The starting design is a helical minibinder of 92 residues, set against a GFA family protein from Pseudomonas.

Starting design: GGLTIEEAAKYSPAQKAKILKEHKELMLDFAKRARETAKKPGESNAHAFDTQVMIINDELEEFVKLFPEPAIKAKIAKIRVEAMKIVAQGLQ

Target: MAAMYQGSCLCAAVSYELSATPKAVSHCHCSQCRKAHGAAFASYGSVPRNALRILGGATSIKTYASSETVLREFCAHCGSTLFWSRSQGEFADWVSIALGTLDTPFMPEKQKHVHIDSTAHWYTPAKLCPQVG

Predicted starting complex, target first:
């Protein structure tokens, strides 16, 4: 069975598919991720760039360079955060998918919360997984 | 997509040896990339490094699910040790 996932932004102007299972599933509590998503944390899974195919709406994708090398892609129409990546360096051939935009069910075997020392003051989770690593 | 468990079960010993060799090369190359990331300062490099290490471990675990033979598991365990030694060189 080939793993095939599909996802889309809120307004459906942007749609994509993944030909690989997302790896390195993480929930990032850092302030940049909280601001980029308007949420207590951002959930990501990573695939090789060649496993991501834009099915529709490529011209509706806007890019924000949040640092010298970090690129954050989102839908220009509805604002949905879609992708996180590096423009250069040793991770430049991978892209991280904002998991909230997946339409296909995805059950990661493991996941971890990262940067939990930056957890939002207003967020009191019932439980968090212990940070690993 | 990747291989299913059913598809992997039909591989000949020669096919398994070939794909294992290719997988080792890929994982060690990725470990060298993570080593170089580890040497760079800043939060975004630390994030990329953590993600790279998680990817290596996920890929090795997935390979064992596809090819669960004890001999292959043993070879993957050796590859994991070698990959983590390479990664650690960047933390010096």
């Amino acid at each position: 069975m080939a793993a095939m996932y599909q996802g889309s932004c809120l307004c459906a102007a942007v749609s994509y598919e993944l030909s690989a299972t997302p790896k390195a599933v993480s929930h990032c509590h850092c302030s940049q991720c909280r601001k980029a998503h308007g949420a207590a944390f951002a959930s990501y899974g990573s695939v090789p760039r060649n496993a991501l195919r834009i099915l529709g709406g490529a011209t509706s994708i806007k890019t924000y360079a949040s640092s010298e090398t970090v690129l954050r892609e989102f839908c220009a129409h509805c604002g949905s955060t879609l992708f996180w990546s590096r423009s250069q360096g040793e991770f430049a051939d991978w892209v991280s998918i904002a998991l909230g935009t997946l339409d296909t069910p995805f059950m990661p075997e493991k996941q971890k919360h990262v940067h939990i020392d930056s957890t939002a003051h207003w967020y009191t989770p019932a439980k968090l997984c212990p940070q690993v690593g | 997509g990747g291989l299913t468990i059913e598809e992997a079960a039909k591989y000949s010993p020669a096919q398994k040896a070939k794909i294992l060799k290719e997988h080792k090369e890929l994982m060690l190359d990725f470990a060298k990339r993570a080593r170089e990331t580890a040497k760079k300062p800043g939060e975004s490099n630390a994030h990329a490094f953590d993600t790279q290490v998680m990817i290596i471990n996920d890929e090795l675990e997935e390979f064992v699910k596809l090819f669960p033979e004890p001999a292959i598991k043993a070879k993957i365990a050796k590859i994991r040790v070698e990959a983590m030694k390479i990664v650690a060189q960047g933390l010096q």

All structures and outcomes here come from computation, and none is measured.

The binder's third helix supplies most of the interface. His47 rests on target Trp84, Met54 on target Ala24 and Lys112, and Ile55 on target Phe91 and Trp94. Further along, Asp58 and Glu61 form salt bridges with target Lys110. From the second helix, Phe30 meets target Trp94, while Arg33 lies against target Glu90 and pairs with target Asp93.

Each step mutates the best design so far, called the reference. Mutations are carried forward only when they improve on it.

Q: Do Gly1 to Ile, Arg33 to Ser and Glu43 to Arg bring about stronger binding than the reference shows?

A: No, predicted binding weakens greatly, and no reliable pose emerges. Serine is too short and uncharged to keep Arg33's salt bridge, while Glu43 only grazes target Cys30 and Gly1 has no lasting partner. The three effects cannot be separated.

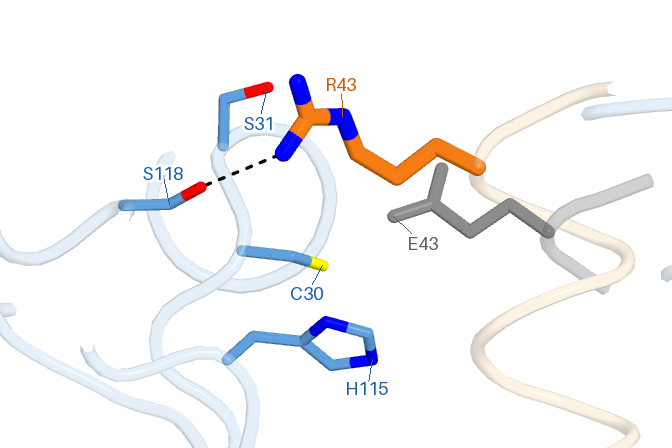
Glu43 to Arg, with the old side chain gray, the new one orange, and target Cys30, Ser31, His115 and Ser118 blue. Throughout, dashed lines are the polar contacts of just the one model drawn; the discussion ignores those that don't recur across predictions.

Q: What does Arg33 to Glu do to affinity for the target?

A: It raises predicted affinity greatly, and this becomes the reference. The bridge to target Asp93 goes, but Glu33 lies along target Gly89, Glu90 and Phe91 and hydrogen-bonds to the backbone of Glu90. A carboxylate can accept a bond from a backbone amide, which may explain why it suits this acidic loop. The binder also shifts, bringing Asp29 and Phe30 against target Glu90 and taking Ala48 off target Phe91.

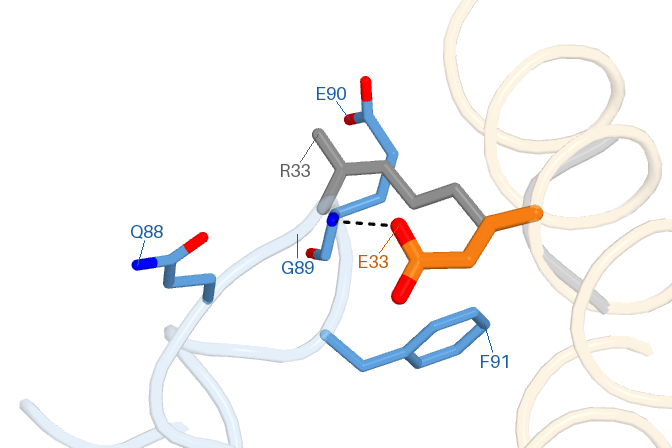
Arg33 to Glu beside target Gly89, Glu90 and Phe91, with the old binder laid onto the new pose.

Q: Would Phe30 to Ile, Glu33 to Tyr and His47 to Leu make the binder better?

A: Probably not; it looks far worse and cannot be placed with confidence. The step removes the Glu33 carboxylate and two rings: Phe30 against target Glu90 and Phe91, and His47 against target Cys28, Tyr44 and Trp84. Any of these could matter.

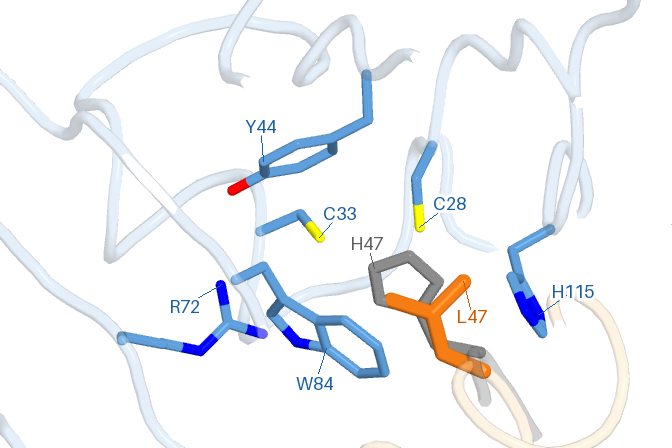
His47 to Leu among target Cys28, Tyr44 and Trp84.

Q: Do Ala48 to Leu, Asp50 to Tyr and Gln52 to Met improve binding, or are they a liability?

A: Together they are a predicted liability. On the third helix, Leu48 keeps alanine's partners, target Trp84 and Arg86, and Met52 adds contact with that arginine. Tyr50 trades a hydrogen bond to target His115 for one to target Lys112, and binder Ile56 leaves target Phe91. The added bulk may unseat the helix.

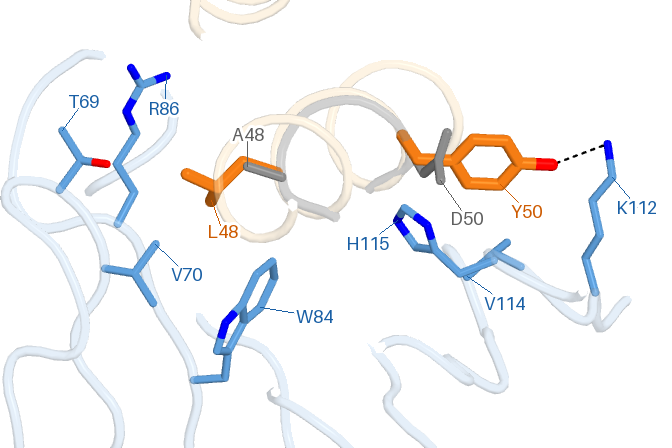
Ala48 to Leu and Asp50 to Tyr near target Trp84, Arg86, Lys112 and His115.

Q: Is the variant with Phe30 to Tyr and Ser44 to Asp a stronger binder?

A: Yes, it is predicted to be stronger, and both mutations are kept. Tyr30 preserves the ring's packing and adds a hydrogen bond to target Trp94. Asp44 exchanges serine's bond to target Gln32 for bonds to target Ser66 and Ser67 and a salt bridge with target Arg72. Either gain in polar pairing could be responsible.

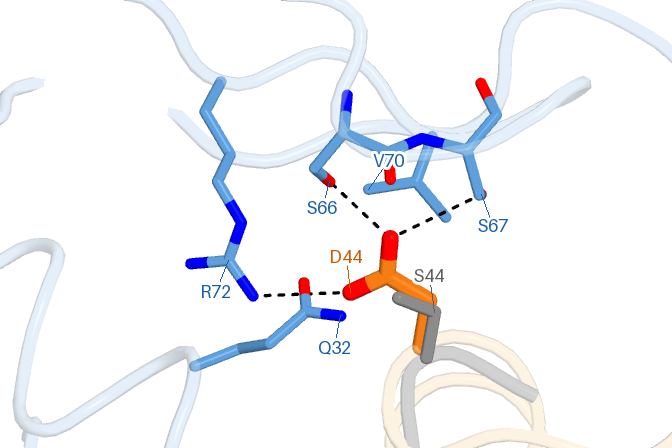
Ser44 to Asp among target Gln32, Ser66, Ser67 and Arg72.

Q: Do Leu3 to Ser, Asp50 to Glu and Val81 to Ala weaken or strengthen the grip on the target?

A: Neither; the modelled grip is essentially unchanged. Positions 3 and 81 make no lasting target contact. Glu50 stays on target Val114 and swaps the bond to target His115 for a salt bridge with target Lys112, apparently an even trade.

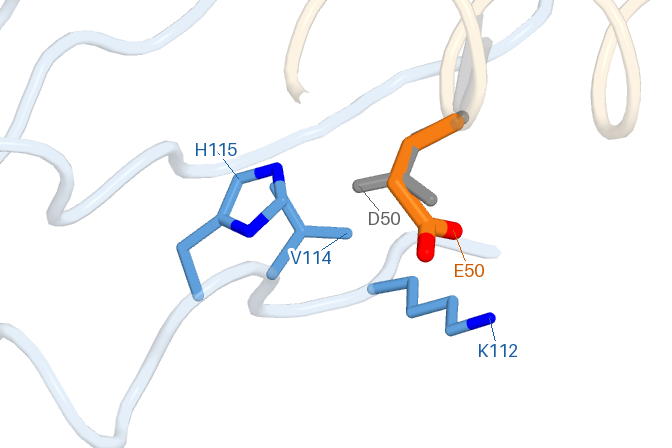
Asp50 to Glu beside target Lys112, Val114 and His115.

Q: Do Glu33 to Thr, Glu43 to Thr and Asp44 to Ile bring about stronger binding?

A: No, computed binding weakens sharply. All three positions still touch the target, but their hydrogen bonds to its Glu90, Ser31, Gln32, Ser66 and Ser67 disappear, as does the bridge to its Arg72. Contact alone seems a poor substitute for polar pairing here.

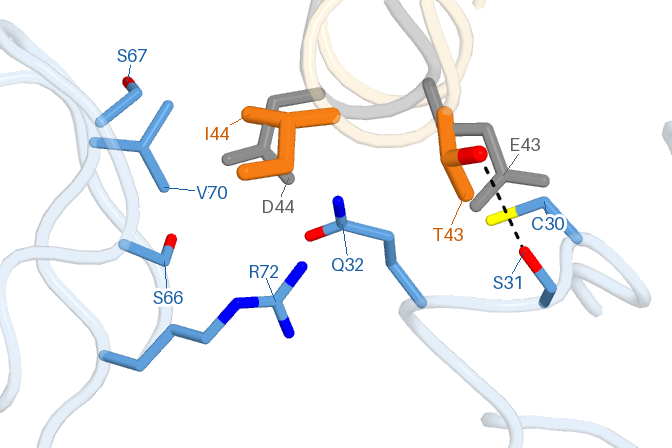
Asp44 to Ile and Glu43 to Thr near target Ser31, Gln32, Ser67 and Arg72.

Q: What does Lys65 to His do to affinity?

A: It leaves predicted affinity about the same. Histidine loses the salt bridge to target Glu109 and finds no replacement, suggesting that this pair, far along the third helix, contributes little.

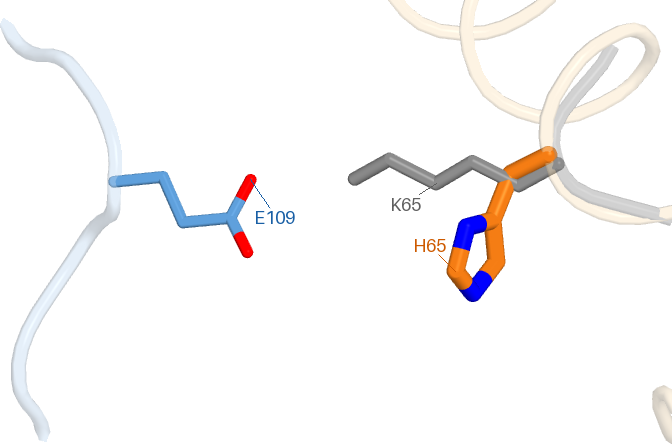
Lys65 to His near target Glu109.

Q: Would Asp58 to Asn together with Lys65 to His make the binder better?

A: Probably not; it looks worse. Since His65 alone is neutral, the likely cause is Asn58. It still touches target Lys23, but loses aspartate's salt bridge to target Lys110 and its bond to the backbone of target Ala24. The two side chains are similar in size, so charge appears to matter.

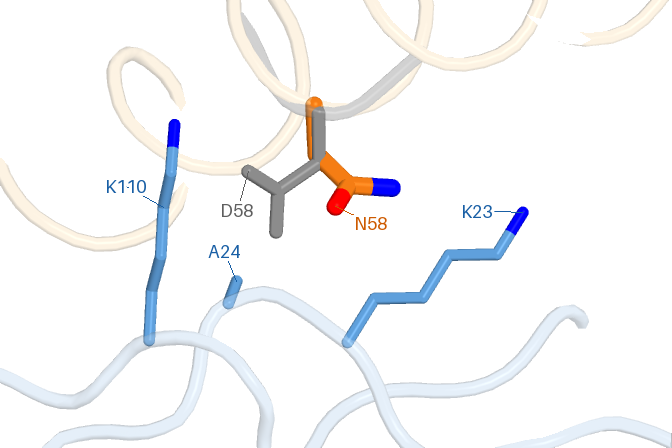
Asp58 to Asn beside target Lys23, Ala24 and Lys110.

Q: Do Asp29 to Arg, Glu59 to Val and Glu62 to Asp improve binding, or are they a liability?

A: They improve predicted binding, and all three enter the reference. Arg29 turns a like-charge encounter with target Glu90 into a salt bridge. Val59 gives up a bridge to target Lys23 but lies against that lysine and target Trp94. Asp62 takes over the pairing with the lysine, which Glu62 hardly touches. Better charge matching is a plausible reason.

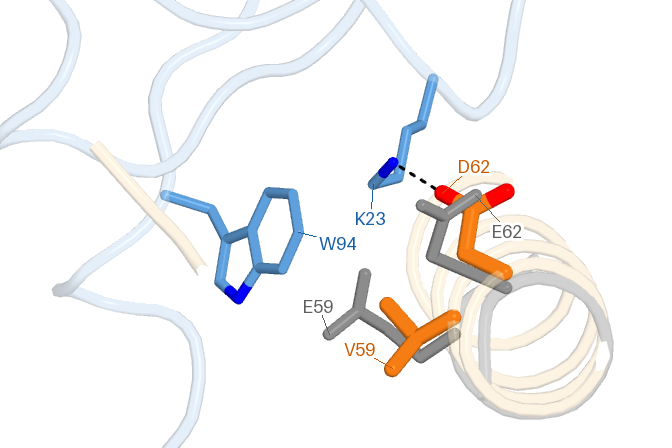
Glu59 to Val and Glu62 to Asp beside target Lys23 and Trp94.

Q: Is the variant with Glu43 to Lys and Asn45 to Glu a stronger binder?

A: No, it is expected to bind about as well. Lys43 loses the hydrogen bonds to target Ser31 and Gln32. Where Asn45 only brushes target Arg86, Glu45 forms a salt bridge with it and bonds to target Thr69. Loss and gain may cancel.

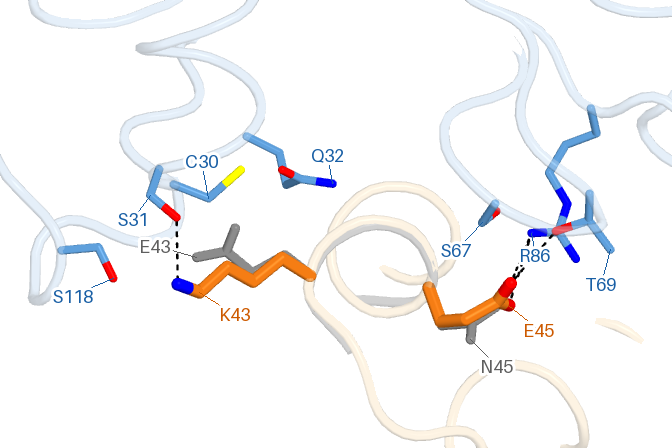
Glu43 to Lys and Asn45 to Glu near target Ser31, Gln32, Thr69 and Arg86.

Q: Do His47 to Gln and Gln52 to Glu weaken or strengthen the grip?

A: Neither; the computed grip hardly moves. Gln47 leaves target Tyr44 but hydrogen-bonds to target Arg72 and Trp84. Glu52 stays on target Phe91 and adds a bridge to target Arg86, so extra polar contacts need not bring a net gain.

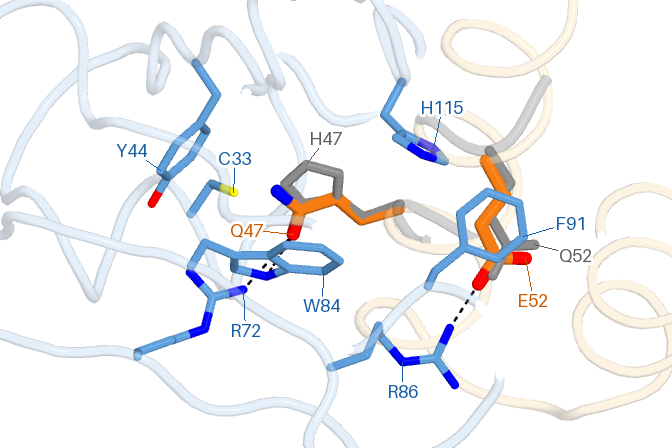
His47 to Gln and Gln52 to Glu among target Arg72, Trp84, Arg86 and Phe91.

Q: Do Tyr30 to Ile and Met54 to Leu bring about stronger binding?

A: No, predicted binding is much weaker. Ile30 loses the packing against target Glu90 and Phe91 and the bond to target Trp94. Leu54 keeps target Ala24 but no longer reaches target Ser26 or Lys112. Both shorter, branched side chains seem to leave gaps, though neither is tested alone.

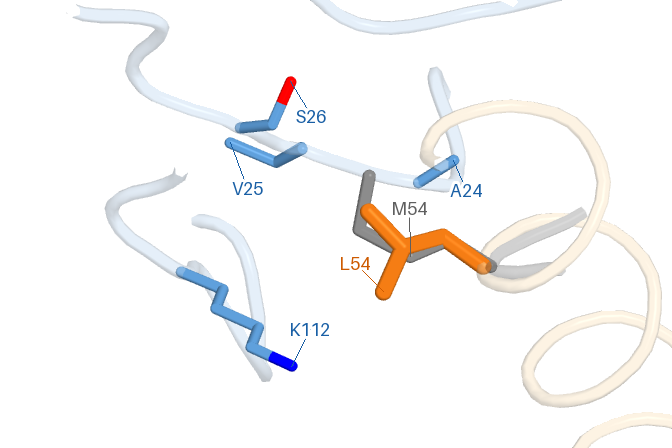
Met54 to Leu beside target Ala24, Ser26 and Lys112.

Q: What does Val59 to Glu do to affinity?

A: It leaves modelled affinity essentially unchanged. Glutamate restores its bridge to target Lys23 and, like valine, touches target Trp94. The earlier gain involving Val59 therefore probably comes from Arg29, Asp62 or both.

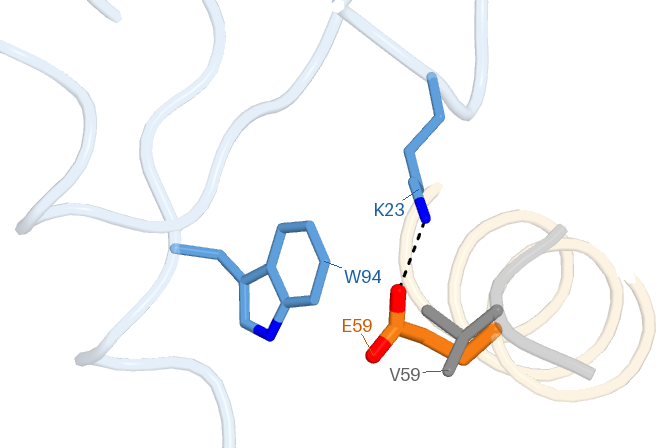
Val59 to Glu beside target Lys23 and Trp94.

Q: Would His47 to Gln on its own make the binder better?

A: Probably not; it looks unchanged. Glutamine remains against target Cys28 and Trp84, and its bonds to target Arg72 and Trp84 may offset the lost contact with target Tyr44. By comparison, Glu52 seems to add little in the earlier pair.

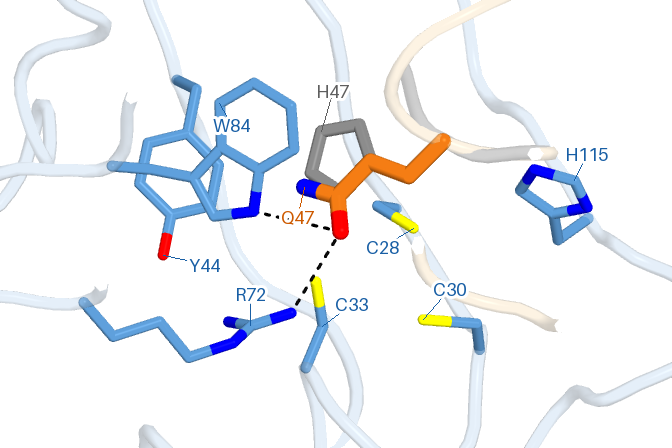
His47 to Gln among target Cys28, Tyr44, Arg72 and Trp84.

Q: Do Asn45 to Met, Gln52 to Trp and Val59 to Tyr improve binding, or are they a liability?

A: They are a liability in the prediction. Met45 settles against target Arg86, but the new rings find only the old partners: target Phe91 for Trp52, and target Lys23 and Trp94 for Tyr59. Binder Ile56 again comes off target Phe91, perhaps through crowding.

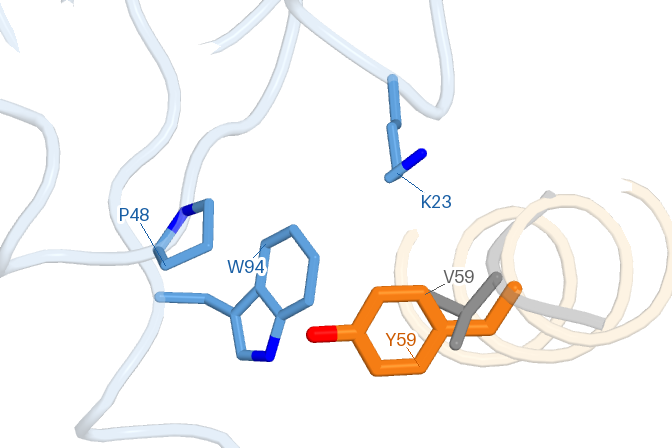
Val59 to Tyr near target Lys23, Pro48 and Trp94.

Q: Is the variant with Tyr30 to Phe and Ile55 to Tyr a stronger binder?

A: No, it is predicted to be far weaker, with no dependable pose. Phe30 lacks the hydroxyl that bonds to target Trp94, but earlier designs dock without it. Suspicion, short of proof, falls on Tyr55, which may not fit where isoleucine sits among target Ser46, Phe91 and Trp94.

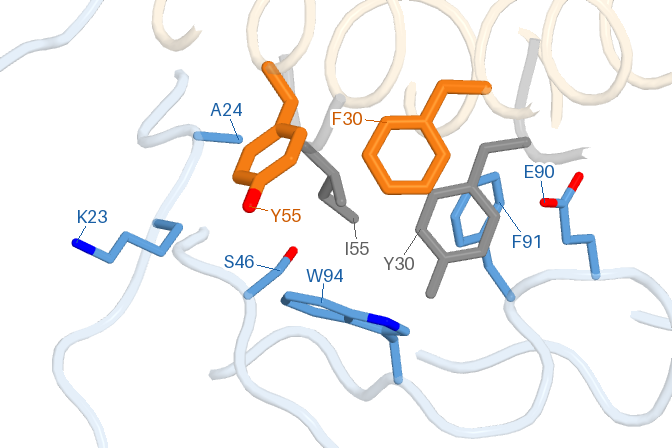
Ile55 to Tyr and Tyr30 to Phe near target Ser46, Glu90, Phe91 and Trp94.

Q: Do Gly1 to Tyr, Arg29 to Tyr and His47 to Ile weaken or strengthen the grip?

A: They weaken the predicted grip greatly. Tyr1 finds no lasting partner, and Tyr29 touches target Glu90 without the salt bridge. Ile47 trades target Tyr44 for target Cys30 and, unlike glutamine, cannot compensate with side-chain hydrogen bonds. Lost polarity at either interface position could explain the drop.

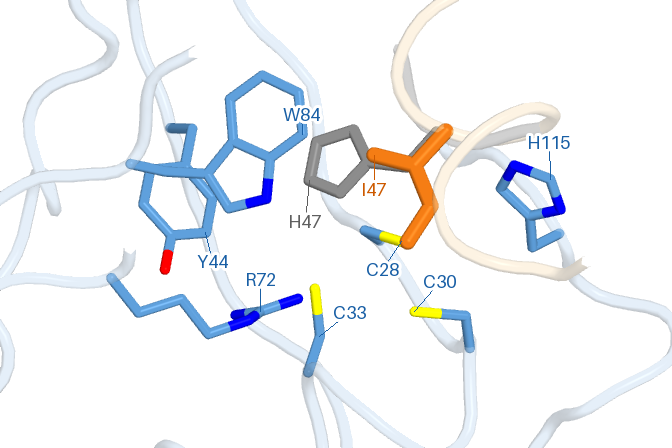
His47 to Ile among target Cys28, Cys30, Tyr44 and Trp84.

Q: Does Glu61 to Asp bring about stronger binding?

A: No; computed binding roughly matches the reference. The shorter acid still pairs with target Lys110, so either length seems to serve.

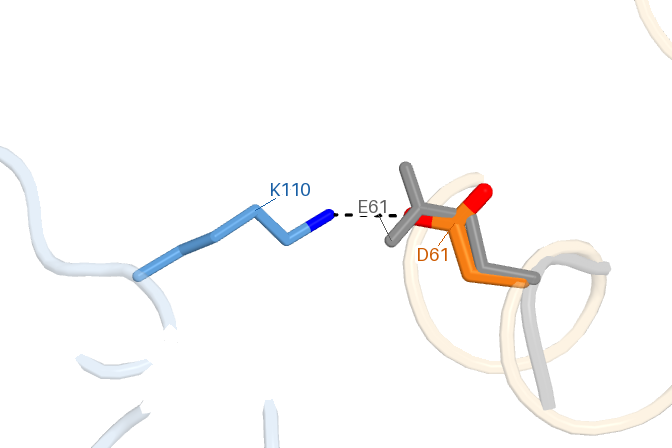
Glu61 to Asp beside target Lys110.

The best design overall carries Asp29 to Arg, Phe30 to Tyr, Arg33 to Glu, Ser44 to Asp, Glu59 to Val and Glu62 to Asp. It ranks far above the start, and its interface is predicted with confidence.

Its sequence: GGLTIEEAAKYSPAQKAKILKEHKELMLRYAKEARETAKKPGEDNAHAFDTQVMIINDVLEDFVKLFPEPAIKAKIAKIRVEAMKIVAQGLQ

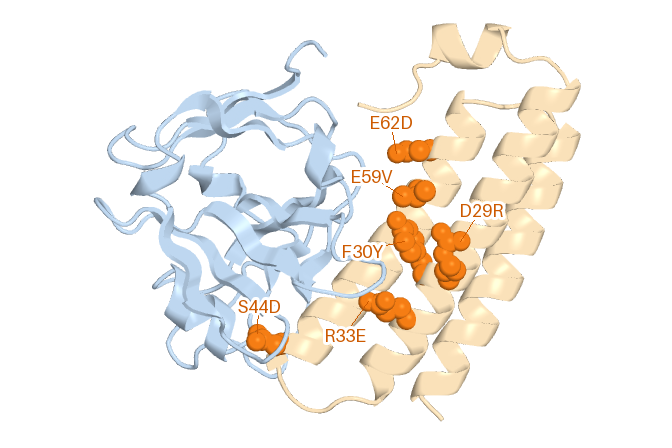
The whole final complex, with the target pale blue, the binder pale orange and side chains that differ from the start as orange spheres.

For this target, the predictions favor a second helix matched to the target loop around Glu90 and Phe91. Glutamate at binder position 33, bonding to that loop's backbone, has the clearest support. Arginine at 29 to pair with target Glu90, and tyrosine at 30 to bond with target Trp94, are favored as parts of combined steps.

On the third helix, they favor aspartate at 44 for target Ser66, Ser67 and Arg72, histidine or glutamine at 47 beside target Trp84, and acids facing target Lys110 and Lys23, above all Asp58. Met54 and Ile55 appear to supply the nonpolar packing between these polar patches. Binder positions 50, 59, 61 and 65 tolerate some substitutions.

The predictions disfavor removing the charge at 58. They also disfavor combinations that strip the acids from 33, 43 and 44, put branched nonpolar residues at 30, 47 or 54, or bring large rings to 50, 52, 55 or 59, although the blame within each combination remains uncertain.